Client: A phenylalanine lies among aliphatic side chains at a largely helical site on my target, a DUF6817 domain-containing protein from Gammaproteobacteria. What suits that surface?

Target sequence: MLETDMRFEALEALGAGEFDHLNGSLISHLTGTFKMLKTWDAADYVCDAGLFHAAYGTAGFDDKMVSLSQRAKIAEVIGKEAEVLVYLYCSCDRDYVFDRTIGKAPIAFKDRFTNECFVLDEKQARDFCELTLANEFELFLTSDAFVAKYGAELYDLFENIQHYLTDTGVKAYQAFYAKAPELTQ

Starting minibinder, 94 residues: SEAAQKARIEQGRMFIQAAKAAKGDPEEQLIALAITIMMLLGNPNFPEEDLDNLQSVVNDIEEDIKGDNSKDSRLLKALVKALKKLIKEIKAER

Consultant: That residue is target F52. Binder helix 2 lies across it and its hydrophobic neighbours, helix 4 meets several charged residues, and helix 1 reaches target N23 and I27. All structures and binding effects here are computed, with nothing measured.

Client: Can the M38V variant out-bind the starting design?

Consultant: No, it is predicted to fall far short. Binder M38, on helix 2, rests against target F52, A55, M65 and V66, whereas the valine variant has no reliably modelled placement. A short, branched side chain probably cannot span that patch.

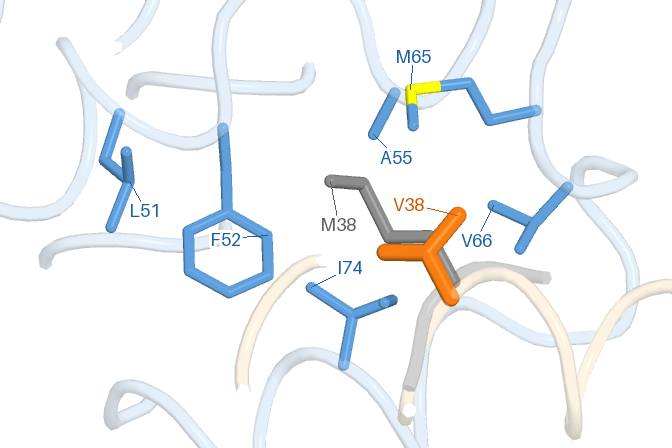
M38V with target L51, F52, A55, M65, V66 and I74, showing the old side chain in gray, the new in orange and target residues in blue. Here and below, any dashes link polar atoms that lie close in one sampled model; the text follows the consensus of the predictions, so the two can differ.

Client: How does I37F compare with the start?

Consultant: It probably outperforms it by a wide margin. On helix 2, isoleucine touches target V77, and phenylalanine adds K73. The ring plausibly covers more nonpolar surface, including the lysine's hydrocarbon stem, though other contacts shift too: target K35 changes salt-bridge partner from binder E27 to E28. I37F becomes the parent, the design that further substitutions build on.

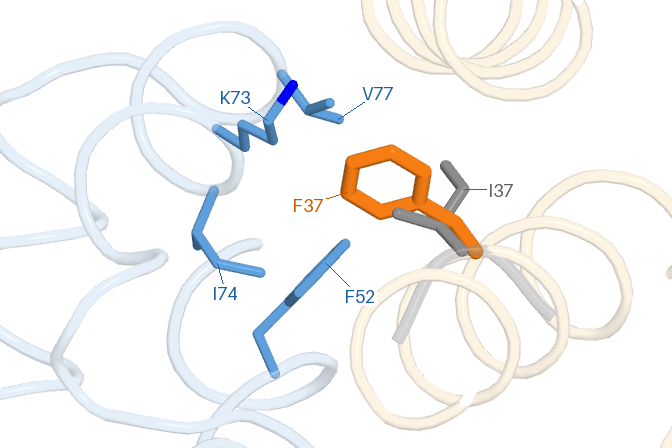
I37F beside target F52, K73, I74 and V77.

Client: Is L79W favourable or unfavourable for binding?

Consultant: Unfavourable, by prediction. Binder L79, on helix 4, touches target V77, and tryptophan adds F52 and I78. However, binder I31 and A34 lose target L51, and binder L30 loses target F34. The bulky ring may gain its contacts by displacing helix 2.

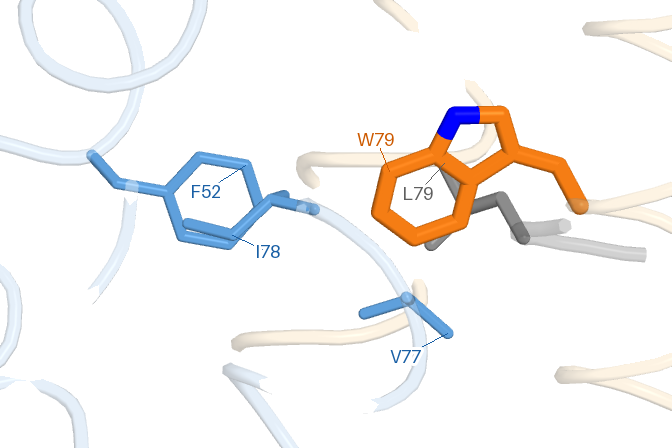
L79W with target F52, V77 and I78.

Client: Can I order L41W without worrying about losing binding?

Consultant: No, predicted binding drops sharply. Binder L41, on helix 2, nestles among target V66, Q70, K73 and I74. Tryptophan gives up I74, binder F37 leaves target K73, and the salt bridge from binder K85 to target E76 breaks. The space seems too tight for an indole.

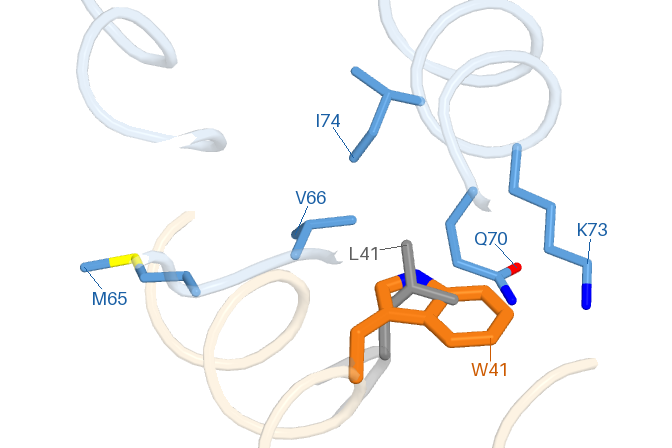
L41W among target M65, V66, Q70, K73 and I74.

Client: Can L30A out-bind the parent?

Consultant: Yes, it is predicted to. Binder L30, on helix 2, leans on target F34, while alanine has no lasting contact. Binder L75 moves onto F34 from target D48, V77 and I78, and binder E27 pairs with target K38. Trimming the side chain may let its neighbours settle better. The parent is now I37F+L30A.

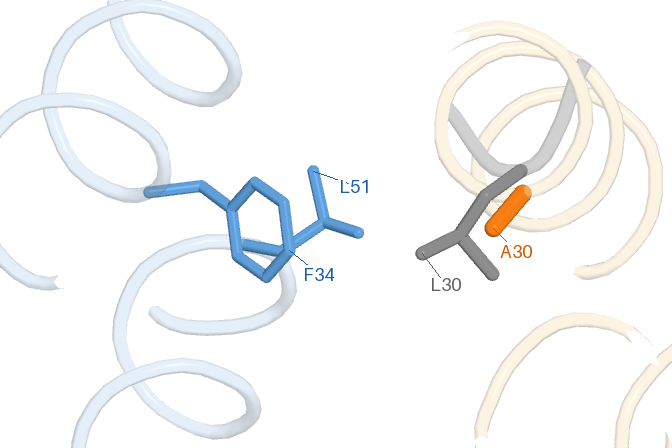
L30A next to target F34 and L51.

Client: Evaluate S73V against that parent.

Consultant: It probably matches it. Neither serine nor valine at this helix 4 position keeps in contact with the target, so little changes at the interface. Ties are not carried forward.

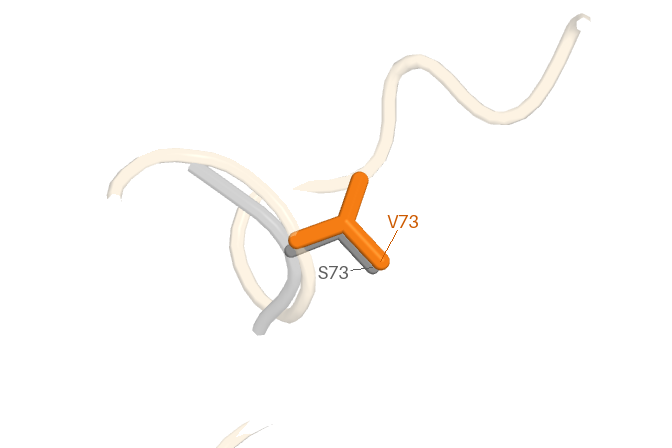
S73V, with no target residue near enough to draw.

Client: Would you call I31R favourable or unfavourable?

Consultant: Unfavourable, as modelled. Binder I31, on helix 2, lies against target T31, F34 and L51. Arginine keeps T31 and F34 but trades L51 for K35, which loses its salt bridge to binder E28. Weaker hydrophobic packing and adjacent positive charges are the likely costs.

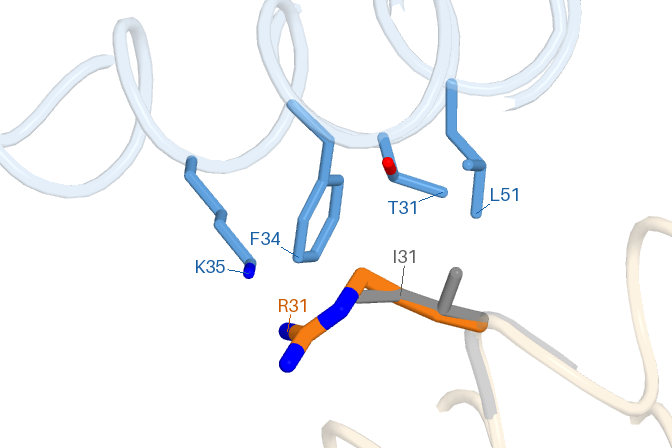
I31R with target T31, F34, K35 and L51.

Client: Could I order L75Y and keep binding?

Consultant: No, expect a large drop. On helix 4, leucine contacts target F34, while tyrosine meets D48 and I78 instead. Binder R74 loses its packing and salt bridge with target D44, and binder A78 leaves target V77. The larger, more polar ring may unsettle this stretch of helix.

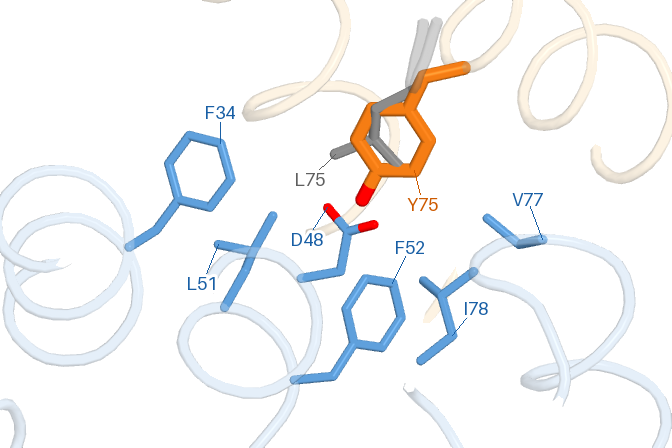
L75Y amid target F34, D48, L51, F52, V77 and I78.

Client: Can E10A beat the parent?

Consultant: No, the prediction is a tie. This helix 1 position has no persistent target partner as glutamate or alanine, so its charge appears dispensable.

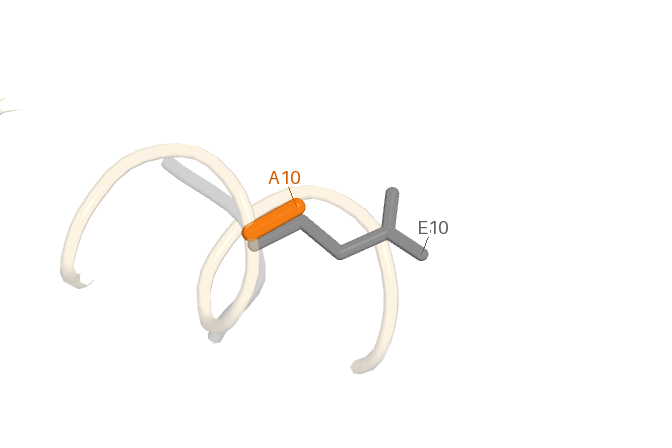
E10A, with no target residue within drawing range.

Client: How does E27M fare against the parent?

Consultant: It probably performs about the same. Binder E27, on helix 2, touches target F34 and forms a salt bridge with K38. Methionine keeps F34 and lies along K35, so new packing may offset the lost charge pair.

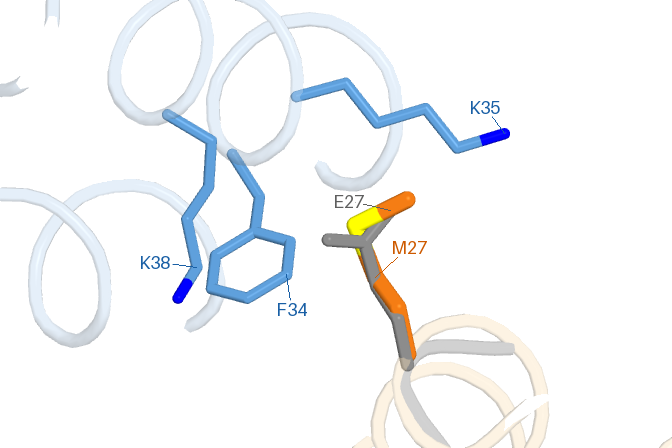
E27M beside target F34, K35 and K38.

Client: State whether L75A helps or hurts binding.

Consultant: It is predicted to hurt. Alanine gives up leucine's contact with target F34 and finds no replacement. Binder R74 loses its packing on target D44 and its salt bridge to D48, and binder M38 loses target A55. Together with the tyrosine trial, this suggests leucine is the size that both reaches F34 and supports its neighbour R74.

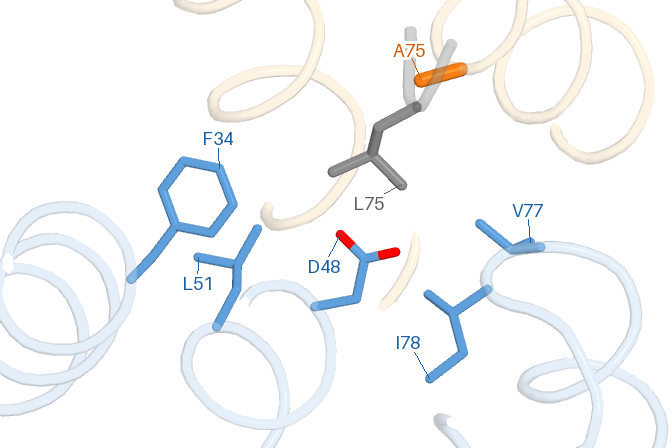
L75A with target F34, D48, L51, V77 and I78.

Client: Is E28D safe to order?

Consultant: Yes, predicted binding holds steady. Glutamate and aspartate at this helix 2 position both form a salt bridge with target K35, whose flexible side chain presumably accommodates the shorter acid.

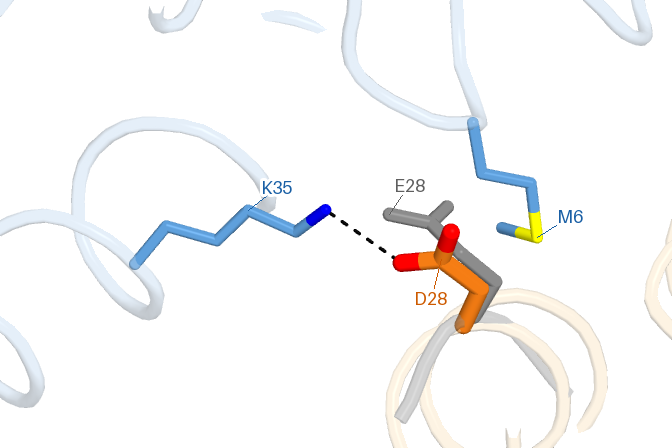
E28D near target M6 and K35, with the old binder laid onto the new pose.

Client: Can the F15L variant out-bind the parent?

Consultant: Yes, in the predictions it can. Phenylalanine and leucine at this helix 1 position both touch target I27, so the contacts do not explain the gain. The parent becomes I37F+L30A+F15L.

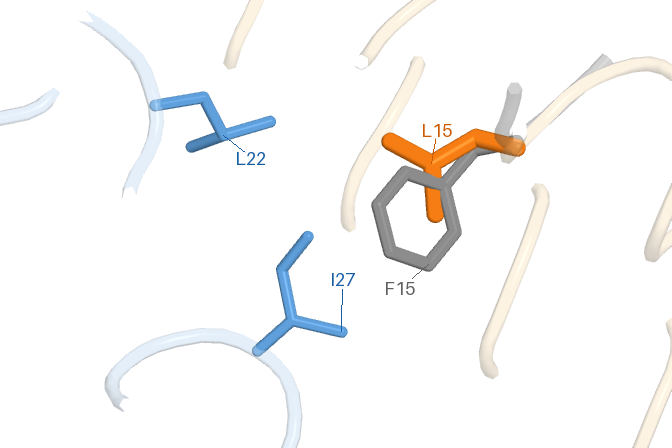
F15L alongside target L22 and I27.

Client: Evaluate how A34L affects this parent.

Consultant: It probably underperforms it badly. Binder A34, on helix 2, sits against target L51 and F52, as does leucine. Further along, binder M38 gains target V66 while binder L41 loses target I74. My inference is that alanine lets the helix lie close, and extra bulk shifts it.

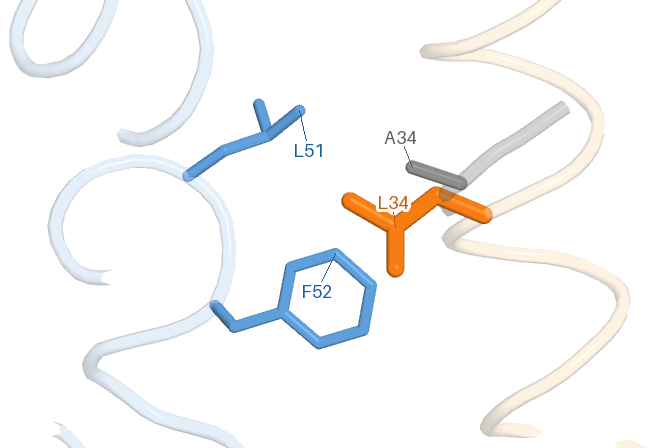
A34L facing target L51 and F52.

Client: Is Q11R favourable or unfavourable?

Consultant: Neither; it looks neutral in the model. Binder Q11, on helix 1, only grazes target G24 and I27. Arginine contacts N23 and forms a salt bridge with D20, but the cost of ordering and desolvating a long charged side chain may cancel the benefit.

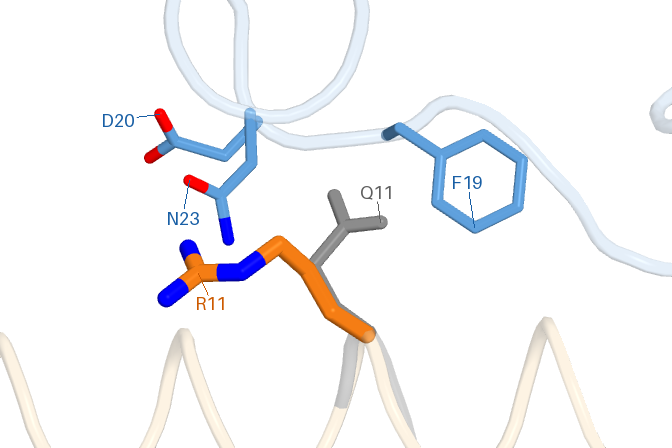
Q11R near target F19, D20 and N23, with the old binder overlaid on the new pose.

Client: Can I order K71R without losing binding?

Consultant: Yes, binding is expected to stay level. Binder K71, on helix 4, brushes target D44, and arginine turns that into a salt bridge. Binder R74 already pairs with D44, which may leave little to gain.

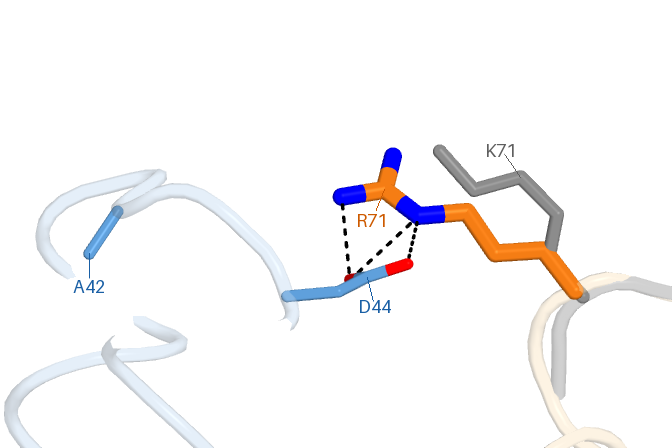
K71R beside target A42 and D44.

Client: Can I35F bind better than the parent?

Consultant: No, it is computed to tie. Binder I35, on helix 2, touches target I27, and phenylalanine extends to target L30, L51 and M65. Binder L15 meanwhile loses I27, so the ring may be partly replacing existing packing.

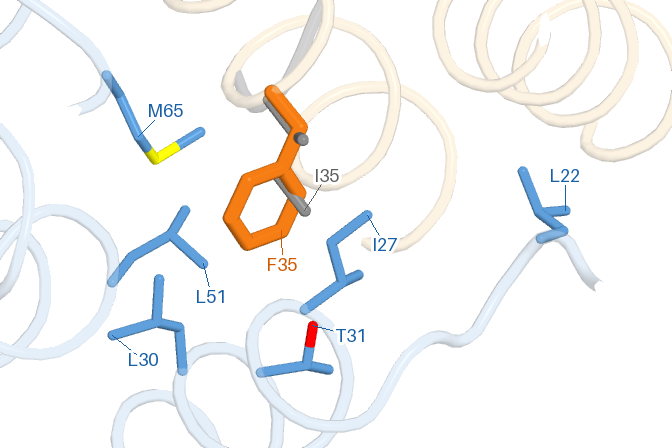
I35F among target L22, I27, L30, T31, L51 and M65.

Client: How does A4E compare with the parent?

Consultant: They are probably equivalent. Early in helix 1, neither alanine nor glutamate engages the target consistently. Binder L75 picks up target D48, without evident benefit.

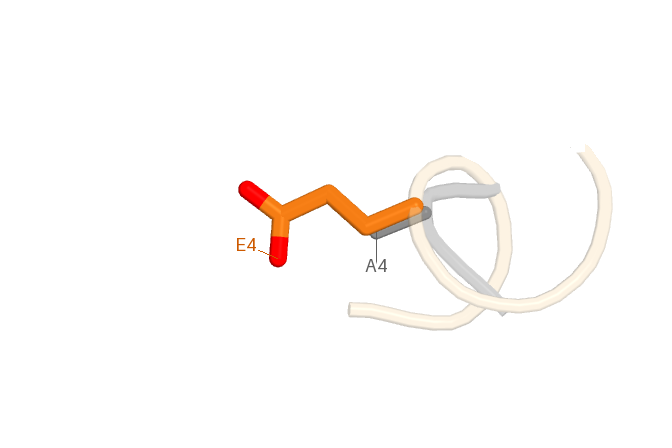
A4E, with the old binder laid onto the new pose and no target residue close enough to show.

Client: Which design ranks highest overall?

Consultant: I37F+L30A+F15L, which is predicted to bind far better than the start and has a confidently modelled interface.

Its sequence: SEAAQKARIEQGRMLIQAAKAAKGDPEEQAIALAITFMMLLGNPNFPEEDLDNLQSVVNDIEEDIKGDNSKDSRLLKALVKALKKLIKEIKAER

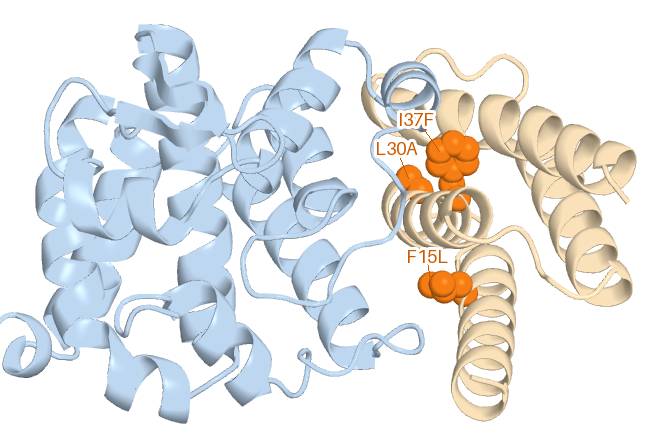
The whole final complex, with the target pale blue, the binder pale orange and side chains that differ from the start as orange spheres.

Client: So what does this target want from a binder?

Consultant: The predictions favour a hydrophobic helix 2 with carefully sized side chains. That means an aromatic ring at binder 37 against target V77, methionine at 38 reaching target F52, A55 and M65, and leucine at 41 beside target V66 and I74. Binder 31 does better as isoleucine than arginine, and 30 and 34 do better as alanine than leucine.

Around that core, they favour leucine at binder 15, 75 and 79. Complementary charges complete the interface: binder E28 with target K35, R74 with target D44 and D48, K85 with target E76, and E89 with target K73. The extra salt bridges from Q11R and K71R bring no predicted gain.

Avoid added bulk at binder 34, 41, 75 and 79, shorter side chains at 38 and 75, and a positive charge at 31 beside target K35. Judge any new contact together with what its neighbours lose.